Mutating a nanobody against a Denitrovibrio acetiphilus exonuclease

The target is Exonuclease RNase T and DNA polymerase III from Denitrovibrio acetiphilus, possibly a single domain of it: MPLFRNKEALMAQKVYIDMKTSGISPSKGEIIEICALKPDVDLMTYEMFHAYIKINSDISEIFTEIEGISKEMLDEHGVSIEDAIARFDMFVTGCEIVSFVPEYDLTFLKDAYSKCGLIFNHKVINAVRTGTKETIPTGKSLDEISNYLKVPHHGSDSTIKACEVIAKIHSKTL

The starting nanobody, numbered sequentially rather than by an antibody scheme, is: EVQLVESGGGLVQAGGSLRLSCVASGITLSTFLAAWYRQPPGNERDWVATIKIGRLRYADSVKGRFTVSRDNAKNTLYLQMNSLEPEDTATYYCWDHDEDIWGQGTLVTVSS

Here is the predicted structure of the unmutated complex.
């Protein structure tokens, strides 16, 4: 009897998230892009949720440069925050959420949920801090950790690519 | 008392490398958002690279050649510049979002 297969099937499903914002805190900005990635058992394919989110405020020139997302692009391609949060919540329900920057992501998610009349109730863990390896430096960027762990990637400039890198990093630090 | 000080600029031949440093004093460099900008002679300031809450972003003109990084213990932001071209000649500035302050700049000159 393959007891180890049954034990693996009982482990919580992980979902890897990344977001872009129009500011560094909910008082100064909003979520403008969000991705959640749920790998299949073979780790070669995954389910994905992705949305651009319409906002009512402008995006500063600095944040437009940094995030590569303009107000015009959001007006054209974004969905409402209510739609994005409802779909995101359904996608991550029953999963353990993994983030490279959980305190930052959690702060924005709590604010967005609250604005939609919802309470954020999901467990969020750090992609890097779940490992036992003491050699991983703290305070480093996703790209720096990727290079340190020799995770192949072509950057993390989109939320989709960032989620893929986060999943690989988390796998290596367990 | 609160300031950012860039260093590491100088004259370098095309194809060469330089590493710029930006040391903060009187504050802790923002872990959320800090950036490098440059101002070519006679031109406007251009964005070069950003470190934002664990993400790196680069202007298209420097992707693959420049690397931004941070050393929290030294309260220092770095810009590693490789495969330098004459078009990279500029005064390079670091910027910290939390305090909205700039350094004095460090001049990089790339000769043919």
């Amino acid at each position: 009897m393959p007891l180890f297969r049954n034990k693996e099937a009982l482990m919580a499903q992980k979902v890897y998230i990344d977001m872009k914002t129009s500011g560094i805190s909910p008082s100064k900005g909003e979520i403008i892009e969000i991705c959640a990635l749920k790998p299949d058992v073979d780790l070669m394919t995954y389910e994905m949720f992705h949305a651009y989110i319409k906002i009512n405020s402008d995006i500063s020139e600095i944040f437009t440069e940094i995030e590569g997302i303009s107000k015009e692009m959001l007006d054209e391609h974004g969905v409402s925050i209510e739609d994005a949060i409802a779909r995101f919540d359904m996608f991550v329900t029953g999963c353990e959420i993994v983030s490279f920057v959980p305190e930052y992501d959690l702060t924005f998610l709590k604010d967005a949920y609250s604005k939609c009349g919802l309470i954020f109730n999901h467990k969020v863990i750090n992609a890097v801090r779940t490992g036992t390896k003491e050699t991983i430096p703290t305070g480093k960027s996703l790209d720096e950790i990727s290079n340190y762990l020799k995770v192949p990637h072509h950057g993390s400039d989109s939320t989709i690519k960032a989620c893929e890198v986060i999943a690989k990093i988390h796998s290596k630090t367990l | 008392e609160v300031q950012l000080v860039e260093s590491g600029g100088g004259l370098v031949q095309a194809g060469g490398s330089l590493r710029l440093s930006c040391v903060a004093s009187g504050i802790t460099l923002s872990t959320f958002l800090a950036a490098w900008y440059r101002q070519p002679p006679g031109n406007e300031r251009d964005w070069v690279a950003t470190i934002k809450i664990g993400r790196l972003r680069y202007a298209d003109s420097v992707k693959g050649r420049f690397t931004v990084s941070r050393d929290n213990a030294k309260n220092t932001l770095y810009l590693q510049m490789n495969s330098l071209e004459p078009e990279d000649t500029a005064t390079y500035y670091c910027w910290d979002h939390d305090e909205d302050i700039w350094g004095q700049g460090t001049l990089v000159t790339v000769s043919s």

Every structure and binding outcome here comes from computation, not experiment.

With p.Leu56Ile in CDR2, does the binder become less sticky toward the target? No, it is predicted to be equally sticky. Both side chains rest against the target's Ser141, and the binder's neighboring Arg55 slips off Leu142. Moving a branch on this hydrocarbon seems to matter little, so the starting design remains the baseline.

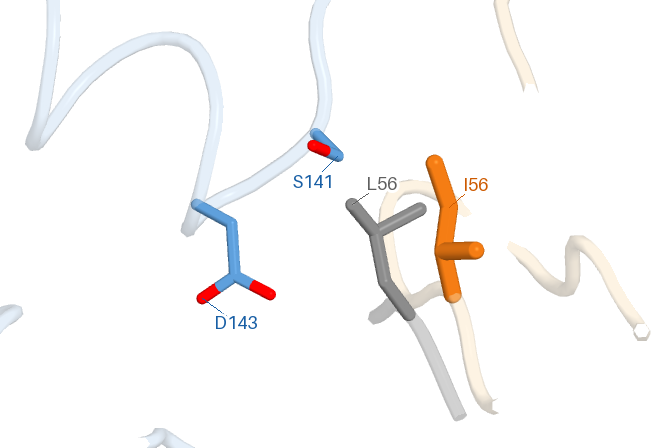
The p.Leu56Ile site near Ser141 and Asp143, with the old side chain gray, the new one orange and target residues blue. Each close-up shows one of several predicted models, with close polar atoms joined by dashes; only those that persist from model to model count as bonds in the text.

True or false: p.Gly54Lys in CDR2 strengthens binding. False; predicted binding is essentially unchanged. Lysine keeps glycine's backbone hydrogen bond to the target's Leu142, adds salt bridges to Asp18 and Asp105, and touches Met19, Val101 and Tyr104. However, the binder's Lys52 and Ile53 both lose contact with Tyr104, which may cancel the benefit. The baseline stays.

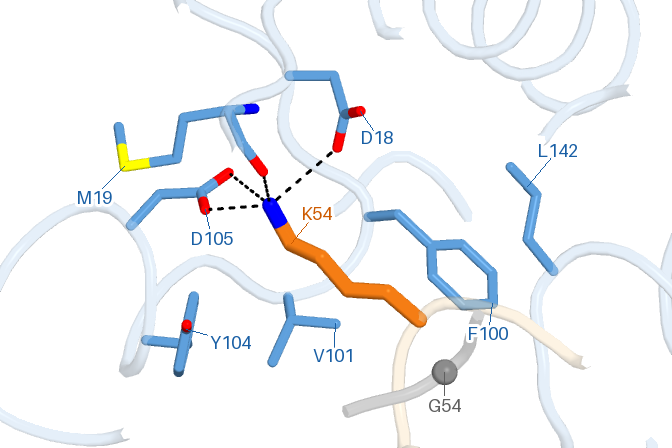
The p.Gly54Lys site with target residues including Asp18, Tyr104, Asp105 and Leu142.

Would p.Leu33Arg in CDR1, with p.Ile53Leu and p.Arg57Tyr in CDR2, be a step backward? Yes, predicted binding worsens greatly, and the set is dropped. The variant cannot be placed reliably on the target. In the baseline, Leu33 lies against the target's Ile24, Phe63 and Ile66, Ile53 against Val101 and Tyr104, and Arg57 against Ile66. A charge in Leu33's oily surroundings is a plausible culprit, but this round cannot separate the mutations.

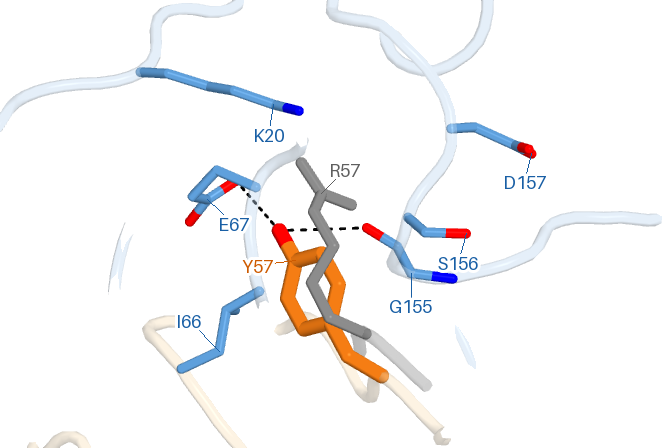
The p.Arg57Tyr site with target residues including Lys20, Ile66 and Glu67.

Does p.His97Tyr in CDR3 make the binder stick better? No, modelled binding stays roughly where it was. Histidine touches the target's Ile24, and tyrosine reaches Phe63 as well. An aromatic ring suits these hydrophobic neighbors, yet the extra contact brings no clear gain, and we keep histidine.

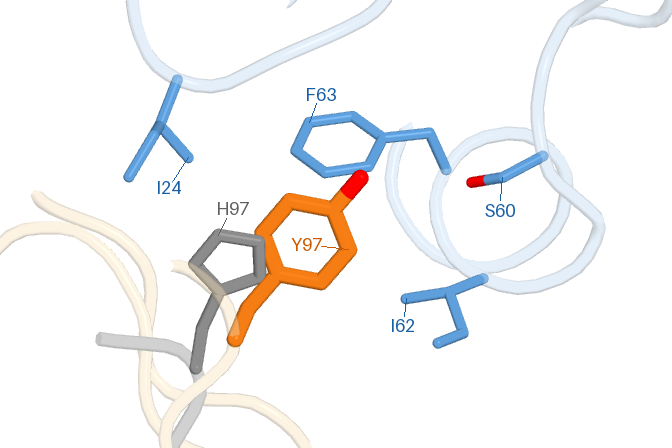
The p.His97Tyr site with target residues including Ile24 and Phe63.

Is p.Gly54Tyr an upgrade? No, the prediction is more of a sidegrade. In place of glycine's backbone bond to the target's Leu142, tyrosine hydrogen-bonds to Asp18 and nestles among Phe100, Val101, Ser141 and Leu142. The binder's Arg55 leaves Leu142, gaining a salt bridge to Glu67 but approaching the positive Lys20. There is apparently room for bulk here, with trade-offs, and the baseline holds.

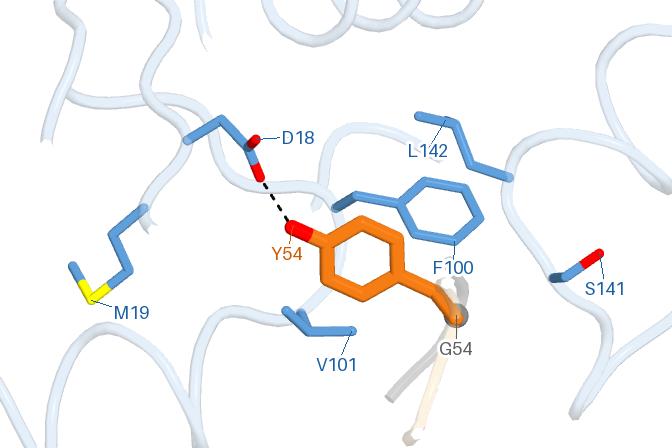
The p.Gly54Tyr site with target residues including Asp18, Phe100, Val101 and Leu142.

Is the p.Arg57Phe variant worse at binding than the baseline? No, it is computed to be equivalent. Phenylalanine still leans on the target's Ile66, giving up arginine's hydrogen bond to that backbone but escaping the like charge of Lys20. The binder's Leu33 and Lys52 also shed contacts. Relief and loss may balance, and arginine stays.

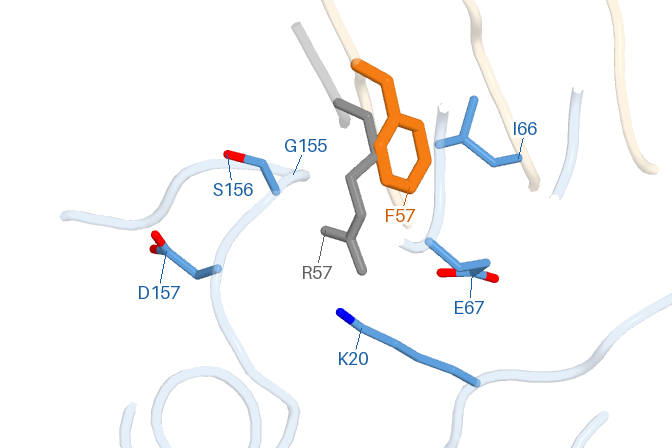
The p.Arg57Phe site with target residues including Lys20, Ile66 and Glu67.

With p.Phe32Trp in CDR1, plus p.Arg55Asn and p.Arg57Leu, does the binder become less sticky? Yes, far less in the prediction, so we discard the set. No dependable binding arrangement emerges. The mutations enlarge a ring that sat against the target's Tyr104, remove Arg55's salt bridge to Asp18, and remove Arg57's hydrogen bond to Ile66. Losing positive charge near an acidic surface may hurt, though the blame cannot be apportioned.

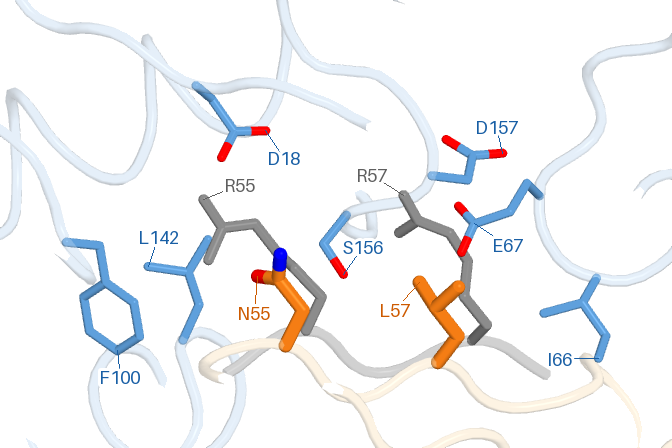
The p.Arg57Leu and p.Arg55Asn sites with target residues including Asp18, Ile66 and Leu142.

True or false: p.His97Trp strengthens binding. True, predicted binding improves, and this becomes the baseline. Where histidine touched the target's Ile24, tryptophan meets Phe63, and the binder shifts. Its Phe32 now settles against the target's Ser22, Gly23 and Ile24, while Leu33, Lys52 and Ile53 give up some contacts. Since tyrosine also reached Phe63 without a gain, the new seating may matter more than that contact alone.

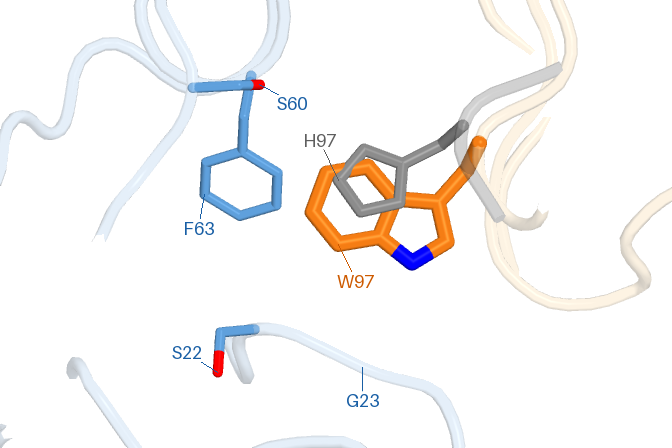
The p.His97Trp site, with the old binder laid onto the new pose, near Ser22, Gly23 and Phe63.

Would p.Lys52Glu in CDR2 be a step backward? Yes, a large one by prediction, and it is set aside. Lysine forms salt bridges with the target's Glu67 and Asp157, despite lying near Lys20. With glutamate, the model finds no trustworthy placement. Reversing the charge presumably turns those attractions into repulsion, at least in this baseline.

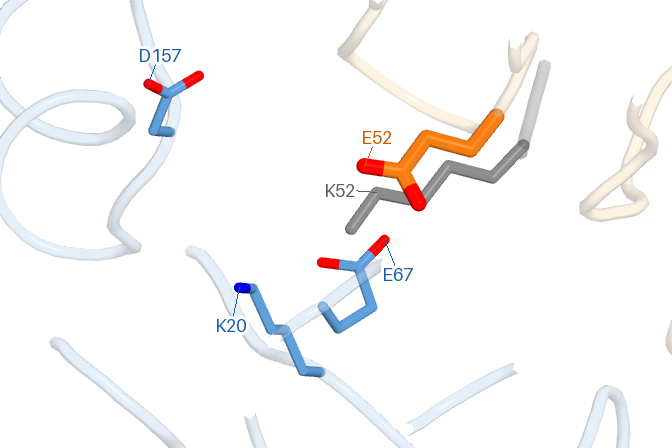
The p.Lys52Glu site with the target's Lys20, Glu67 and Asp157.

Does p.Arg55Gly make the binder stick better? No, it makes predicted binding worse. Arginine pairs with the target's Asp18 and lies along Leu142, whereas glycine only grazes Ser141. New contacts elsewhere, including a salt bridge from the binder's Arg57 to Asp157, do not make up the difference. The long, positive side chain appears useful, and we retain it.

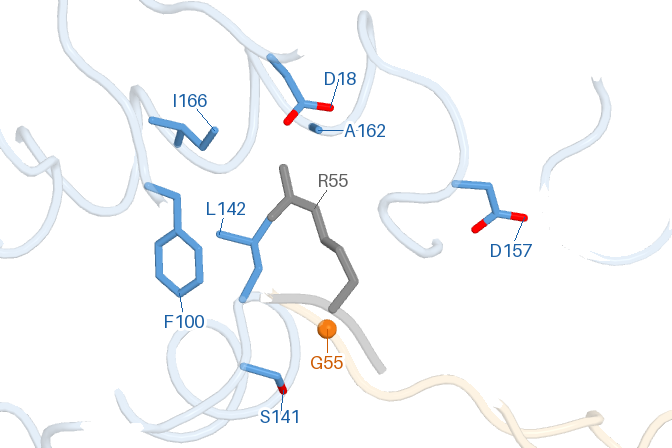
The p.Arg55Gly site with target residues including Asp18, Ser141 and Leu142.

Is the combination of p.Gly54Lys, p.Leu56Ile and p.Trp97Tyr an upgrade? No, it is a predicted downgrade, and the baseline stands. Lys54 again bridges to the target's Asp18 and Asp105, Ile56 keeps leucine's contacts with Ser141 and Glu144, and Tyr97 stays on Phe63. But the binder moves, and its Phe32 comes away from Ser22, Gly23 and Ile24. That loss may outweigh the new salt bridges.

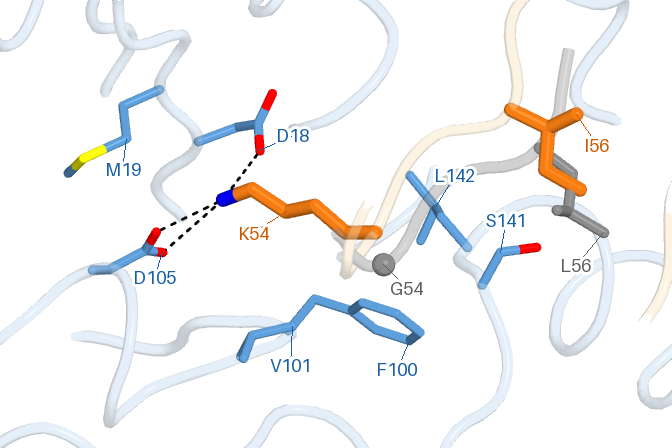
The p.Gly54Lys and p.Leu56Ile sites with target residues including Asp18, Asp105 and Ser141.

Is a variant carrying p.Phe32Tyr, p.Leu33Ile and p.Ile53Arg worse than the baseline? Yes, it is predicted to be much worse and is abandoned. Its position on the target is too uncertain to read contacts from. Before, Phe32 covered the target's Ser22 to Ile24, Phe32 and Leu33 shared Phe63, and Ile53 touched Tyr104. Added polarity or altered shape could spoil these snug fits, but no mutation is tested alone.

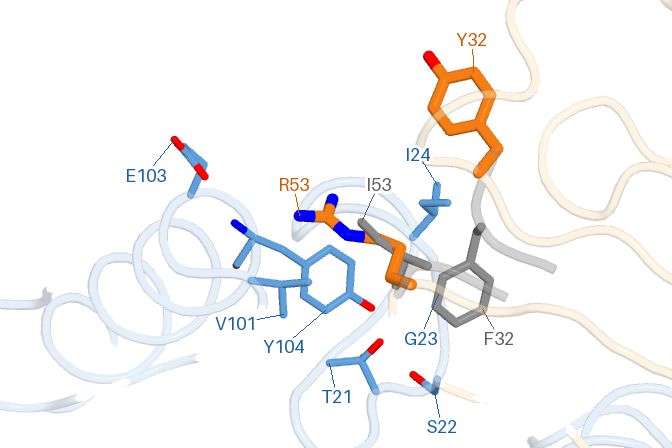
The p.Ile53Arg and p.Phe32Tyr sites with target residues including Ser22, Ile24 and Tyr104.

With p.Lys52Glu, p.Gly54Lys and p.Trp97Tyr together, does the binder become less sticky? No, it is predicted to become stickier, and all three enter the baseline. Lys54 adds salt bridges to the target's Asp18 and Asp105 while keeping the backbone bond to Leu142. Tyr97 holds Phe63 and hydrogen-bonds to the Ser22 backbone, and Phe32 keeps its contacts. Yet Glu52 forfeits lysine's salt bridges and sits near the negative Glu67, so its contacts do not explain the gain. Perhaps Lys54 compensates for the lost charge; we can credit only the combination.

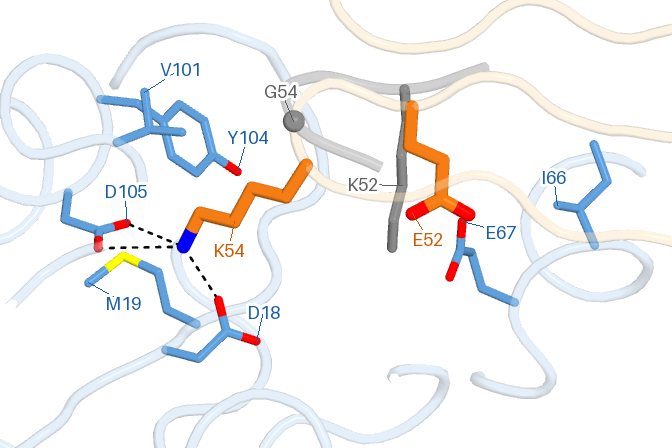
The p.Gly54Lys and p.Lys52Glu sites with target residues including Asp18, Glu67 and Asp105.

True or false: p.Leu56Lys strengthens binding. True, modelled binding improves, and we carry it forward. Leucine lay against the target's Glu144, with a backbone hydrogen bond to Asp143. Lysine loses that bond but keeps the packing and adds a salt bridge to Glu144. Its charged tip probably supplies what neither leucine nor isoleucine can offer this acidic spot.

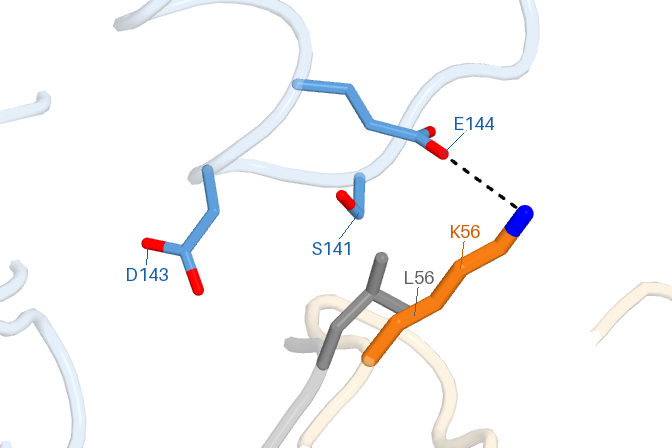
The p.Leu56Lys site with the target's Ser141, Asp143 and Glu144.

Would p.Leu33Arg, p.Arg55Tyr and p.Tyr97Leu be a step backward? Yes, predicted binding falls sharply, and the baseline is kept. Arg33 trades the target's Phe63 and Ile66 for Gly23 and Ile24. Tyr55 reaches Leu142 and Ala162 but offers Asp18 a hydrogen bond instead of a salt bridge. Leu97 finds no lasting partner, and the binder's Phe32 lifts off Thr21 to Gly23. Any of these losses could contribute.

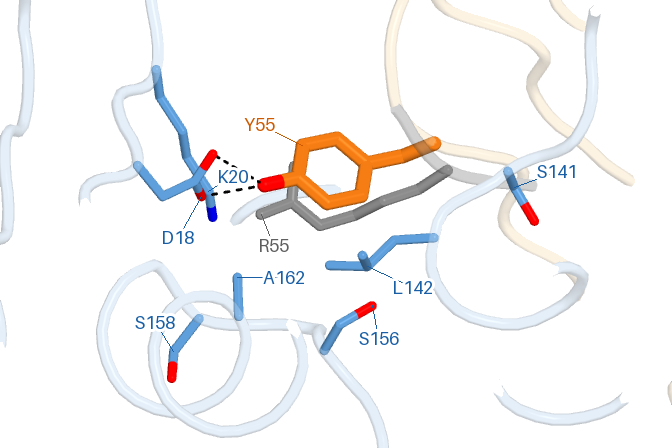
The p.Arg55Tyr site with target residues including Asp18, Leu142 and Ala162.

Do p.Thr31Ser in CDR1, p.Glu52Tyr and p.Tyr97Ala make the binder stick better? No, they make computed binding far worse and are left behind. Ser31 loses threonine's faint touch on the target's Ile24. Tyr52 relieves the like-charge pairing, hydrogen-bonding to Glu67 and Tyr104, but Ala97 gives up Ser22 and Phe63 and merely brushes Ile24 and Lys28. The binder shifts, and its Phe32 again leaves Thr21 to Gly23. The missing ring at 97 is a suspect, though unproven.

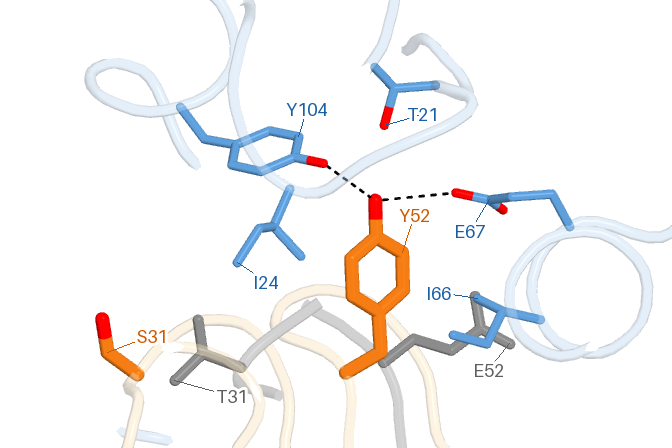
The p.Glu52Tyr and p.Thr31Ser sites with target residues including Ile24, Glu67 and Tyr104.

The best design comes from round 14 and is predicted, with a confidently modelled interface, to bind far better than the start. It carries p.Lys52Glu, p.Gly54Lys, p.Leu56Lys and p.His97Tyr: EVQLVESGGGLVQAGGSLRLSCVASGITLSTFLAAWYRQPPGNERDWVATIEIKRKRYADSVKGRFTVSRDNAKNTLYLQMNSLEPEDTATYYCWDYDEDIWGQGTLVTVSS

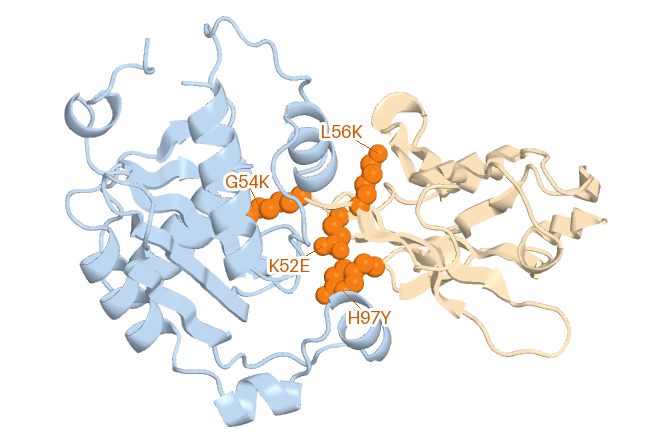
The final complex, with the target pale blue, the binder pale orange and side chains that differ from the start as orange spheres.

So what does this target want? The predictions favor long, positive side chains in CDR2: Lys54 facing the target's Asp18 and Asp105, Arg55 facing Asp18, and Lys56 facing Glu144. Lys54 and Glu52 pay off only in combination, together with Tyr97.

They also favor hydrophobic and aromatic coverage. The binder's Phe32 spans the target's Thr21 to Ile24, Leu33 and Trp95 cover the helix bearing Ile62, Phe63 and Ile66, and Ile53 meets Val101 and Tyr104. Position 97 does best with a large ring against Phe63, while framework Tyr37 supplies a hydrogen bond to Glu65.

The predictions argue against stripping Arg55's side chain or reversing Lys52's charge on its own. More tentatively, since the evidence comes from grouped mutations, they discourage charge at 33 or 53, a nonaromatic residue at 97, and anything that pulls Phe32 off the target's Ser22 loop.